Mutational analysis of a nanobody against a DUF6922 domain-containing protein

The nanobody covered a largely hydrophobic surface of a DUF6922 domain-containing protein from Pseudomonadota, formed by a short loop and neighboring helices with exposed aromatic side chains. All structures were computed models, and the binding outcomes were predicted from them rather than measured.

Target sequence: MESVISSGIRPLFWDVDADRIDLVRNSDFVISRILEWTTPAALDWLEAHYSASRILEVNRSSRSISRRSRDFWNLWYGAAP

Starting nanobody sequence: QVQLQESGGGLVQAGGSLRLSCKASGIDFRYSIVTWYRQAPGKERELVALIFTDDETLTVDSVKGRFTISRDNVQNTVYLEMNNLKPEDTAVYYCNAMSYLRRGTYWGQGTQVTVSS

Modelled complex:
Amino acid sequence: MESVISSGIRPLFWDVDADRIDLVRNSDFVISRILEWTTPAALDWLEAHYSASRILEVNRSSRSISRRSRDFWNLWYGAAP
Amino acid sequence: QVQLQESGGGLVQAGGSLRLSCKASGIDFRYSIVTWYRQAPGKERELVALIFTDDETLTVDSVKGRFTISRDNVQNTVYLEMNNLKPEDTAVYYCNAMSYLRRGTYWGQGTQVTVSS
Repeated sequence: MESVISSGIRPLFWDVDADRIDLVRNSDFVISRILEWTTPAALDWLEAHYSASRILEVNRSSRSISRRSRDFWNLWYGAAP
Repeated sequence: QVQLQESGGGLVQAGGSLRLSCKASGIDFRYSIVTWYRQAPGKERELVALIFTDDETLTVDSVKGRFTISRDNVQNTVYLEMNNLKPEDTAVYYCNAMSYLRRGTYWGQGTQVTVSS
């Protein structure tokens, strides 16, 4: 059984114990972190675990995502301006 | 056709400097997040630095203060200035662009950096 947070993206979770992250309970946190500190590998992982609609919902509502990142992901996913 | 071409790699002594370039055609770096990755033999590819569309940058701790990423939108080129190089910086360095205008993720072929002790 693979770890919930794969080794390739664990560095993005420097301030918590990545082994204790719950992908359902902590989804807002996980999604927000990856959208703000994105890499191609982290985006691939994110899209393998969450739907585009869920990702966009967090992009819209999260206080942890800068305006720059919010605008980028709206354009990336084709959301209305 | 989208192409990213890395250049500027080579052999350098520890403590030395190199500047890598990533020149794009077929996409416009103004609408891209551009990232430098590196991969040493037998290891996973790892993030080095990235530059956002507004020129804000992120650099990983292991190279912070030594590497600087920058963008020249006129030349459609992103640079990685590498100073105080160490043997552990030895890797193939890859440029990646995530572009929303010509939506996609694009990779260069890589440029070898070798730092001898």

Residues were numbered sequentially along each chain, without an antibody numbering scheme. Initially, the binder's CDR3 loop lay against target Pro40, Leu43, Phe72, Trp73, Leu75 and Trp76. CDR2 met target Trp37, Arg68 and Phe72, CDR1 also reached target Phe72, and the framework covered target Thr39 and Pro40. Each trial mutated the best binder so far, termed the parent sequence, which was replaced only when a variant ranked better.

Trial 1 changed serine 99 to aspartate and tyrosine 100 to phenylalanine, and predicted binding was reduced. Binder Tyr100 had rested against target Phe72, Leu75 and Trp76, while binder Ser99 grazed that tryptophan. The variant could not be placed reliably, so the added charge and the lost ring hydroxyl both remained possible causes.

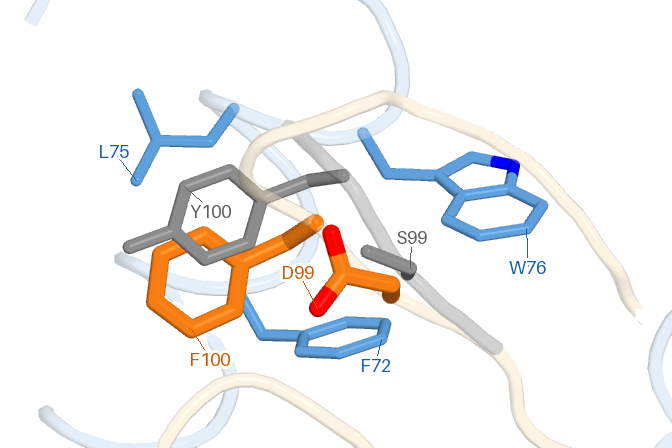
Tyrosine 100 to phenylalanine and serine 99 to aspartate, with old side chains gray, new ones orange, and target Phe72, Leu75 and Trp76 blue. In every panel, a dashed line is a polar contact in that particular model; the discussion ignores those that don't recur across predictions.

In trial 2, arginine 30 to aspartate with threonine 53 to aspartate ranked worse. Binder Arg30 had made no stable contact, whereas binder Thr53 had touched target Phe72. No dependable complex emerged, although a carboxylate would plausibly suit that nonpolar ring poorly.

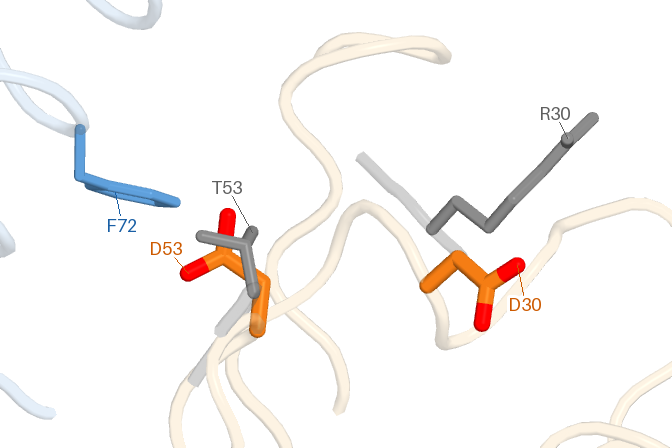
Threonine 53 to aspartate and arginine 30 to aspartate, shown with target Phe72.

Trial 3, threonine 53 to methionine and serine 99 to methionine, was predicted to impair binding. The small original residues had sat against target Phe72 and at the edge of target Trp76, respectively. Longer side chains may have been harder to accommodate, but their placement was uncertain.

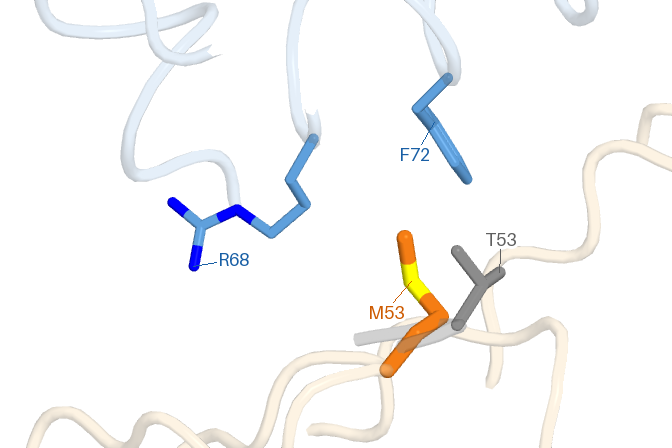
Threonine 53 to methionine, shown with target Arg68 and Phe72.

Trial 4 changed phenylalanine 52 to tyrosine and leucine 58 to histidine, and predicted binding was improved. In CDR2, Tyr52 kept the contact with target Arg68, added one with target Trp37, and hydrogen-bonded to the backbone of target Thr38. Binder His58 gave up the leucine's contact with target Trp37, while binder Thr35 reached target Pro40. The new hydroxyl probably helped anchor the target loop, although neither mutation was tested alone. Both entered the parent sequence.

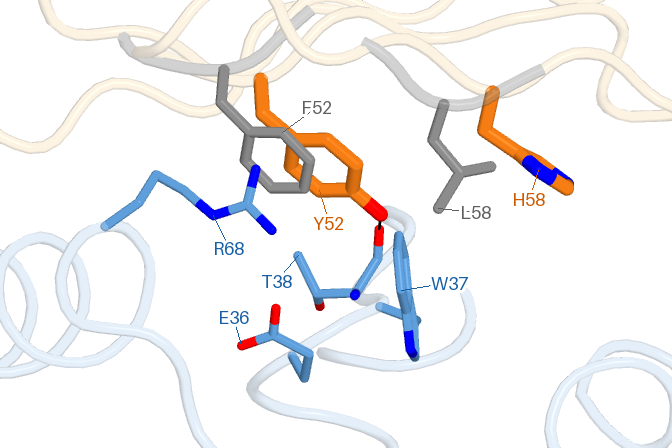
Phenylalanine 52 to tyrosine and leucine 58 to histidine, with target Glu36, Trp37, Thr38 and Arg68.

Trial 5 combined aspartate 54 to serine, asparagine 96 to tyrosine and methionine 98 to serine, and ranked far worse. Binder Asp54 had formed a salt bridge with target Arg68. In CDR3, Asn96 had touched target Pro40, and Met98 had covered target Pro40, Leu43 and Trp76. The variant had no reliable pose, but serines could hardly have replaced either the charge or the long hydrophobic chain.

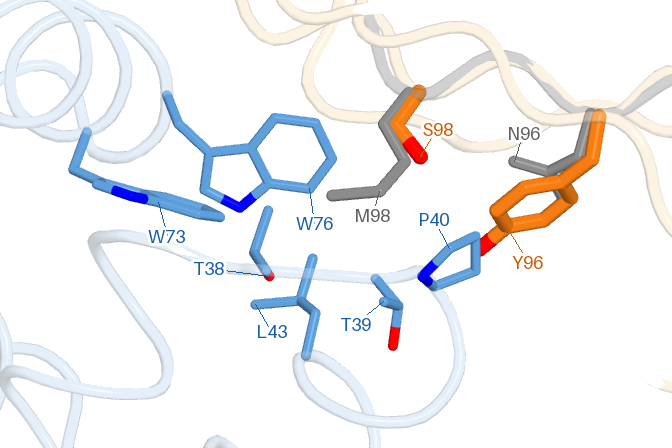
Methionine 98 to serine and asparagine 96 to tyrosine, overlaid on the parent pose with target Pro40, Leu43 and Trp76.

In trial 6, tyrosine 52 to phenylalanine, serine 99 to asparagine and arginine 103 to glutamate greatly reduced predicted binding. The mutations removed the recently added hydroxyl and reversed the charge of binder Arg103, which had lain against target Trp76 and hydrogen-bonded to its backbone. Either loss could have mattered, but the modeled complex was too uncertain to tell.

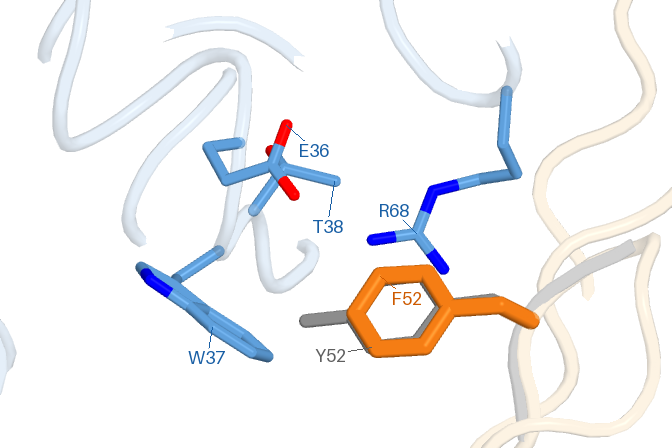
Tyrosine 52 to phenylalanine, overlaid on the parent pose with target Glu36, Trp37, Thr38 and Arg68.

With threonine 53 to glutamate and methionine 98 to tryptophan, the trial 7 variant was much less likely to bind, by the model. Its orientation was unresolved. A rigid indole may have fitted poorly where flexible methionine had met target Pro40, Leu43 and Trp76, and glutamate brought charge to a position facing target Phe72.

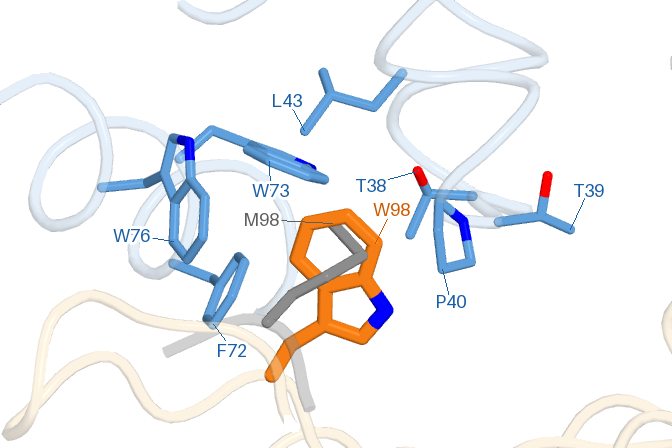
Methionine 98 to tryptophan, with target residues including Pro40, Leu43, Trp73 and Trp76.

Trial 8 introduced threonine 35 to serine, threonine 53 to methionine and threonine 105 to isoleucine, and ranked worse. Target Pro40 lost its contact with binder position 35 but gained one with binder Ile105, and binder Met53 stayed against target Phe72. Binder Tyr52, His58 and Met98 gained contacts along target residues 36 to 38, while Met98 left target Trp76. These mixed changes did not clearly explain the result.

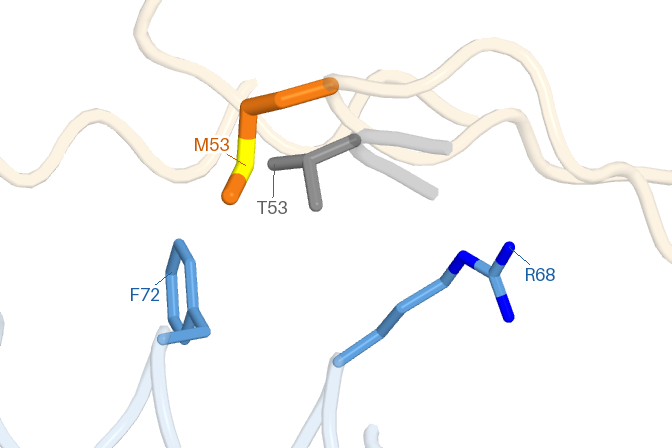
Threonine 53 to methionine, shown with target Arg68 and Phe72.

Trial 9, aspartate 28 to isoleucine and aspartate 54 to tryptophan, was predicted to improve binding. Binder Trp54 lay against target Arg68 and Ser69, giving up the salt bridge, while position 28 in CDR1 had no stable contact before or after. Binder Arg103 gained target Tyr77, but binder Tyr52 and Glu56 lost packing against target Trp37, and Tyr52 also against target Arg68. The contacts offered no clear reason for the gain. Both mutations were carried forward.

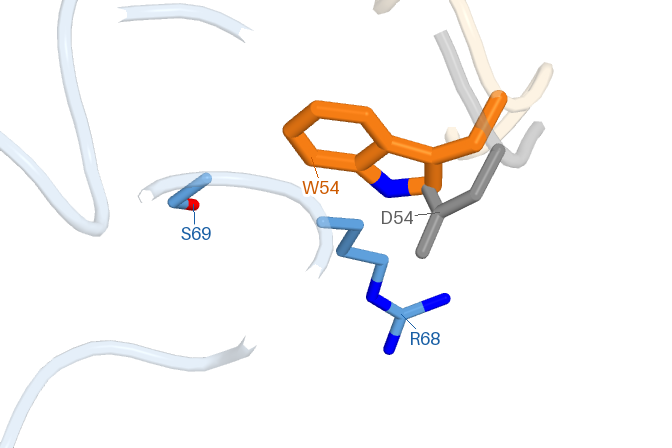
Aspartate 54 to tryptophan, shown with target Arg68 and Ser69.

In trial 10, asparagine 96 to valine and serine 99 to methionine reduced predicted binding. Like their predecessors, binder Val96 touched target Pro40 and binder Met99 only grazed target Trp76. However, binder Tyr52 lost its hydrogen bond to the target Thr38 backbone, suggesting an indirect cost.

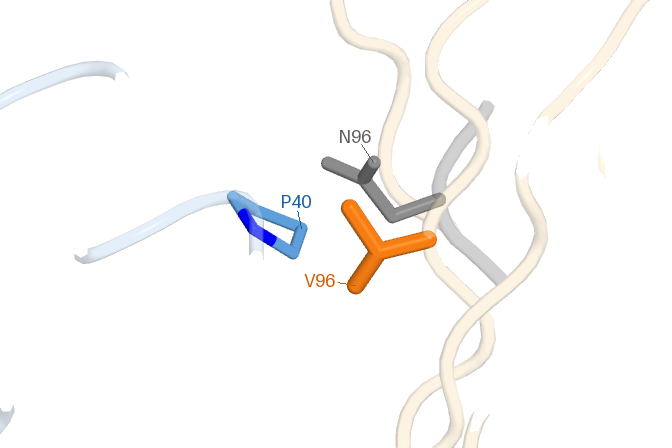
Asparagine 96 to valine, shown with target Pro40.

Trial 11 changed tyrosine 100 to phenylalanine, arginine 103 to isoleucine and glycine 104 to isoleucine, and ranked far worse. In the parent sequence, Arg103 paired with target Glu47 and lay along target Trp76 and Tyr77. Isoleucine could not supply that salt bridge, and replacing glycine may have strained CDR3, although no trustworthy pose was available to confirm either effect.

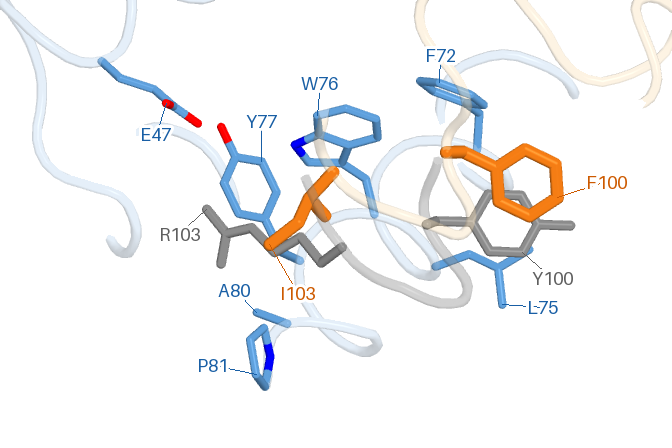
Tyrosine 100 to phenylalanine and arginine 103 to isoleucine, with target Glu47, Phe72, Leu75, Trp76 and Tyr77.

Methionine 98 to phenylalanine, serine 99 to valine and glycine 104 to isoleucine, in trial 12, were predicted to impair binding severely. Binder Met98 had contacted target Pro40, Leu43 and Trp76, and the other two residues had only skimmed that tryptophan. The variant found no clear placement, possibly because ring and branched side chains crowded CDR3.

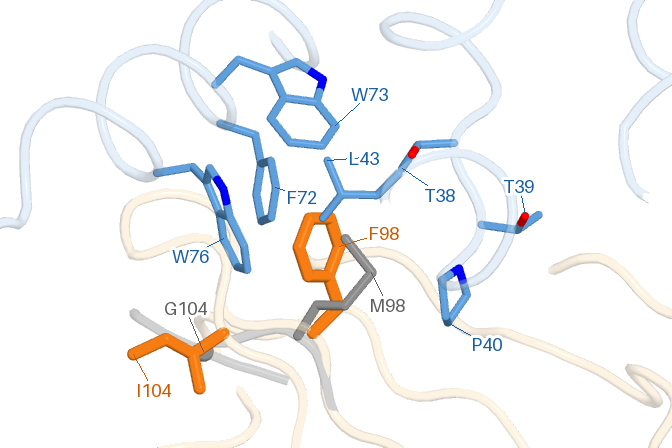
Methionine 98 to phenylalanine and glycine 104 to isoleucine, overlaid on the parent pose with target Pro40, Leu43 and Trp76.

Trial 13 combined asparagine 96 to phenylalanine, serine 99 to proline and arginine 103 to isoleucine, and predicted binding was sharply reduced. The mutations added bulk beside target Pro40, restricted the CDR3 backbone and removed the charged partner of target Glu47. With the complex poorly defined, their effects could not be separated.

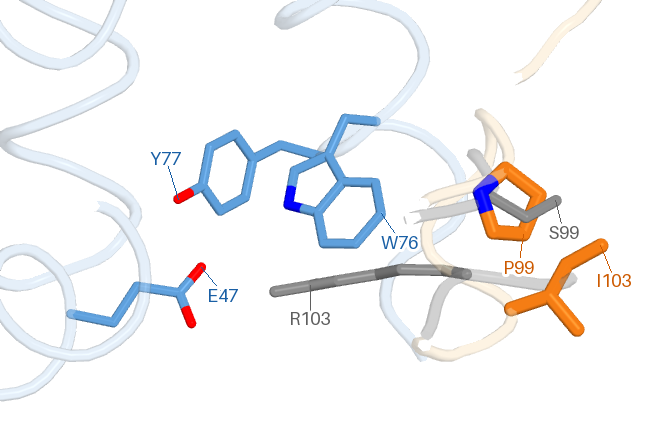
Arginine 103 to isoleucine and serine 99 to proline, with target Glu47, Trp76 and Tyr77.

Trial 14 changed tryptophan 54 to aspartate, serine 99 to asparagine and tyrosine 100 to serine, and ranked better. Binder Asp54 recovered its salt bridge with target Arg68. Despite its size, binder Ser100 still met target Phe72, Leu75 and Trp76, while binder Asn99 remained peripheral. Binder Tyr31 reached target Leu75, and binder Tyr52 gained packing and a backbone hydrogen bond with target Trp37, although binder Met98 lost target Trp76. The smaller residue at position 100 may have let neighboring loops settle closer, but its effect was not isolated. All three mutations passed into the parent sequence.

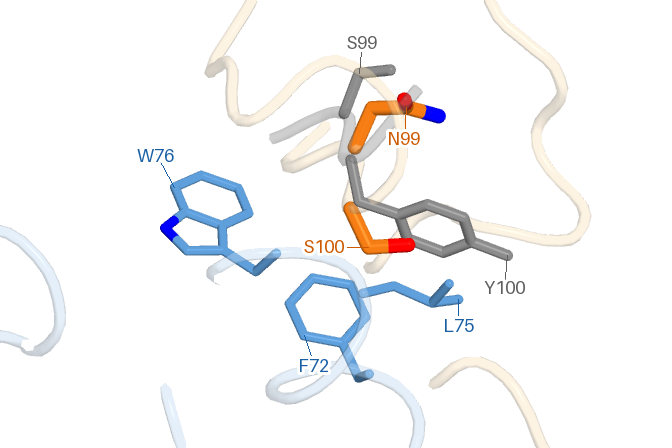
Tyrosine 100 to serine and serine 99 to asparagine, with target Phe72, Leu75 and Trp76.

In trial 15, threonine 35 to valine and serine 100 to aspartate made binding much less likely, by the model. Binder Val35 engaged target Pro40 more fully, but binder Asn96 lost that contact. Binder Asp100 no longer reached target Trp76, and binder Tyr31 and Leu101 both left target Leu75, consistent with a charge being poorly tolerated on this hydrophobic patch.

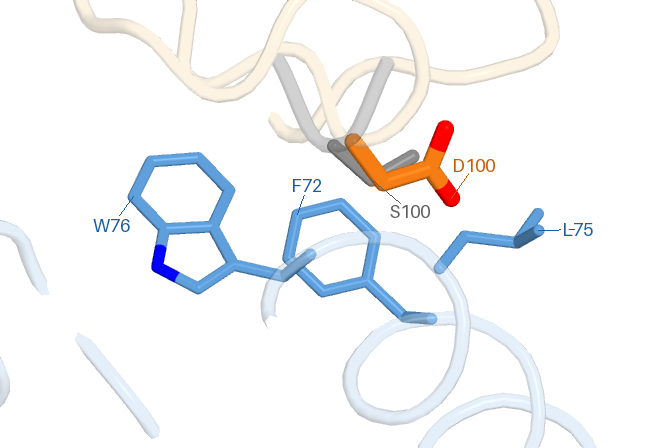
Serine 100 to aspartate, shown with target Phe72, Leu75 and Trp76.

Trial 16 introduced threonine 53 to serine, serine 100 to glutamine and leucine 101 to isoleucine, and ranked far worse. Binder Ser53 and Ile101 kept only marginal contact with target Phe72 and Leu75, respectively. Binder Gln100 lost target Trp76, and binder Tyr31 lost target Leu75. Together, the missing methyl group, longer polar chain and altered branching appeared to loosen the fit along this helix.

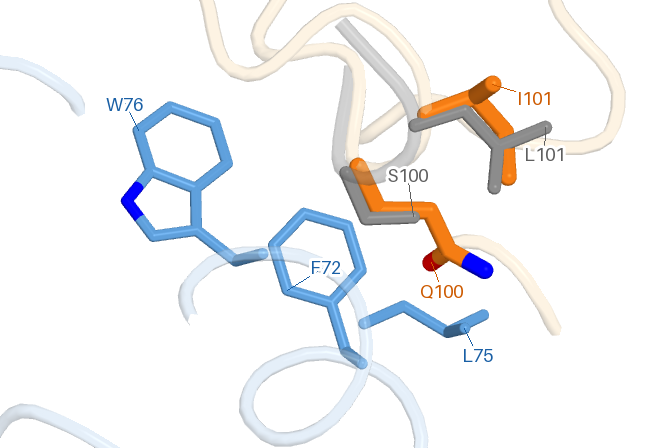
Serine 100 to glutamine and leucine 101 to isoleucine, with target Phe72, Leu75 and Trp76.

Trial 17, tyrosine 52 to tryptophan and aspartate 54 to threonine, reduced predicted binding. Binder Trp52 touched target Thr38, Arg68, Ser69 and Phe72 but lacked the tyrosine's backbone hydrogen bonds. Binder Thr54 met target Arg68 without a salt bridge, and binder Glu56 left target Trp37. Broader packing apparently did not compensate for the lost polar interactions.

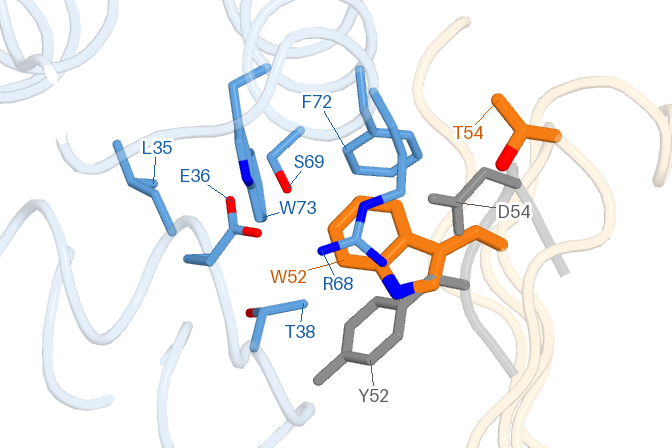
Tyrosine 52 to tryptophan and aspartate 54 to threonine, with target Thr38, Arg68, Ser69 and Phe72.

In trial 18, tyrosine 31 to tryptophan, asparagine 96 to isoleucine and glycine 104 to methionine ranked worse. Binder Trp31 left target Leu75 and only brushed target Phe72, while the other mutated positions kept their contacts. Binder Leu47 lost target Thr39, and binder Tyr52 lost its hydrogen bond to target Trp37. These losses may have outweighed new contacts from binder Met98 and Arg103 to target Trp76 and Leu75, respectively.

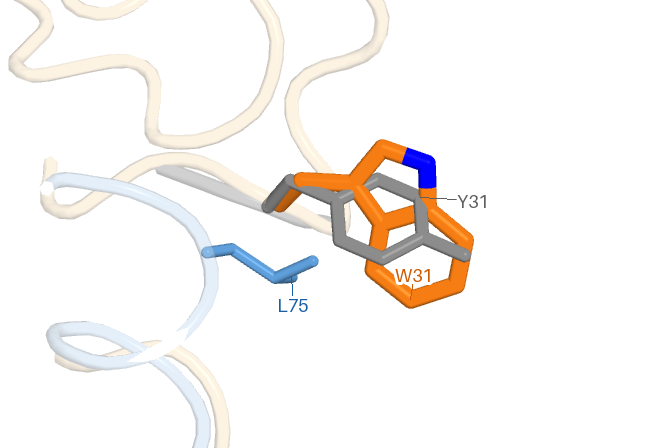
Tyrosine 31 to tryptophan, shown with target Leu75.

Trial 19 changed glutamate 56 to glutamine and serine 100 to aspartate, and was predicted to impair binding. Neutral binder Gln56 stayed against target Trp37 but lost the salt bridge with target Arg68. Binder Asp100 kept the serine's contacts, yet binder Tyr31 and Asn96 again left target Leu75 and Pro40, respectively. Both the lost ion pair and the charge beside nonpolar residues plausibly contributed.

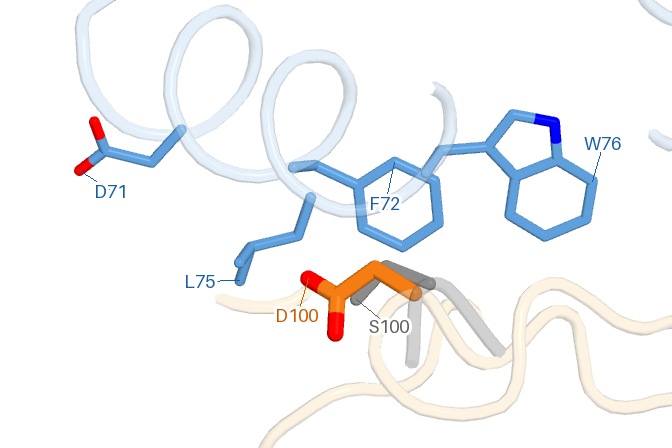
Serine 100 to aspartate, shown with target Asp71, Phe72, Leu75 and Trp76.

The best design overall came from trial 14. It ranked far better than the starting nanobody, and its interface was predicted with confidence. It carried aspartate 28 to isoleucine, phenylalanine 52 to tyrosine, leucine 58 to histidine, serine 99 to asparagine and tyrosine 100 to serine, with position 54 back to its original aspartate.

Final nanobody sequence: QVQLQESGGGLVQAGGSLRLSCKASGIIFRYSIVTWYRQAPGKERELVALIYTDDETHTVDSVKGRFTISRDNVQNTVYLEMNNLKPEDTAVYYCNAMNSLRRGTYWGQGTQVTVSS

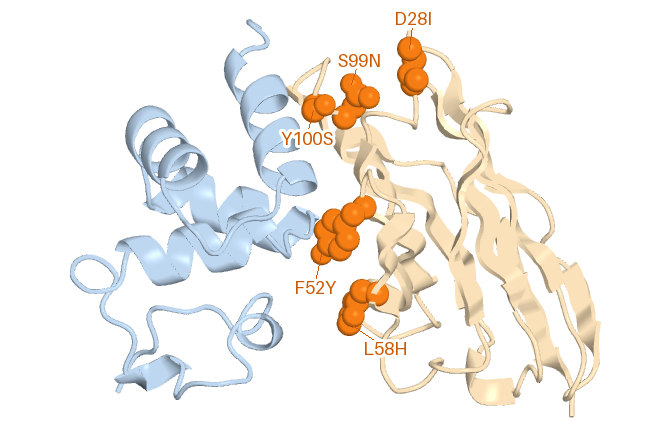
The final complex, with the target pale blue, the binder pale orange and side chains differing from the start as orange spheres.

Because mutations were always made in groups, preferences at single positions remained inferences. In CDR2, the predictions favored Tyr52, hydrogen-bonded to the backbone of target Trp37 and Thr38, and acidic residues at binder positions 54 and 56 around target Arg68, although tryptophan at 54 also appeared in an improved design. Target Phe72, Leu75 and Trp76 were best covered by a small, neutral residue at binder position 100, supported by binder Tyr31, Ile33, Thr53 and Leu101. Flexible, hydrophobic binder Met98 suited target Pro40 and Leu43, with binder Tyr37, Leu47, Leu50 and Asn96 covering target Thr39 and Pro40. Binder Arg103 supplied both a charge for target Glu47 and a long side chain for target Trp76 and Tyr77.

The predictions disfavored variants with acidic residues at binder positions 53 or 100, aromatic rings at 96 or 98, larger residues in place of Gly104, or any tested replacement of Tyr52, Thr53 or Arg103. Although the target surface was largely hydrophobic, they generally favored a close fit, backbone hydrogen bonds and paired charges over added hydrophobic bulk.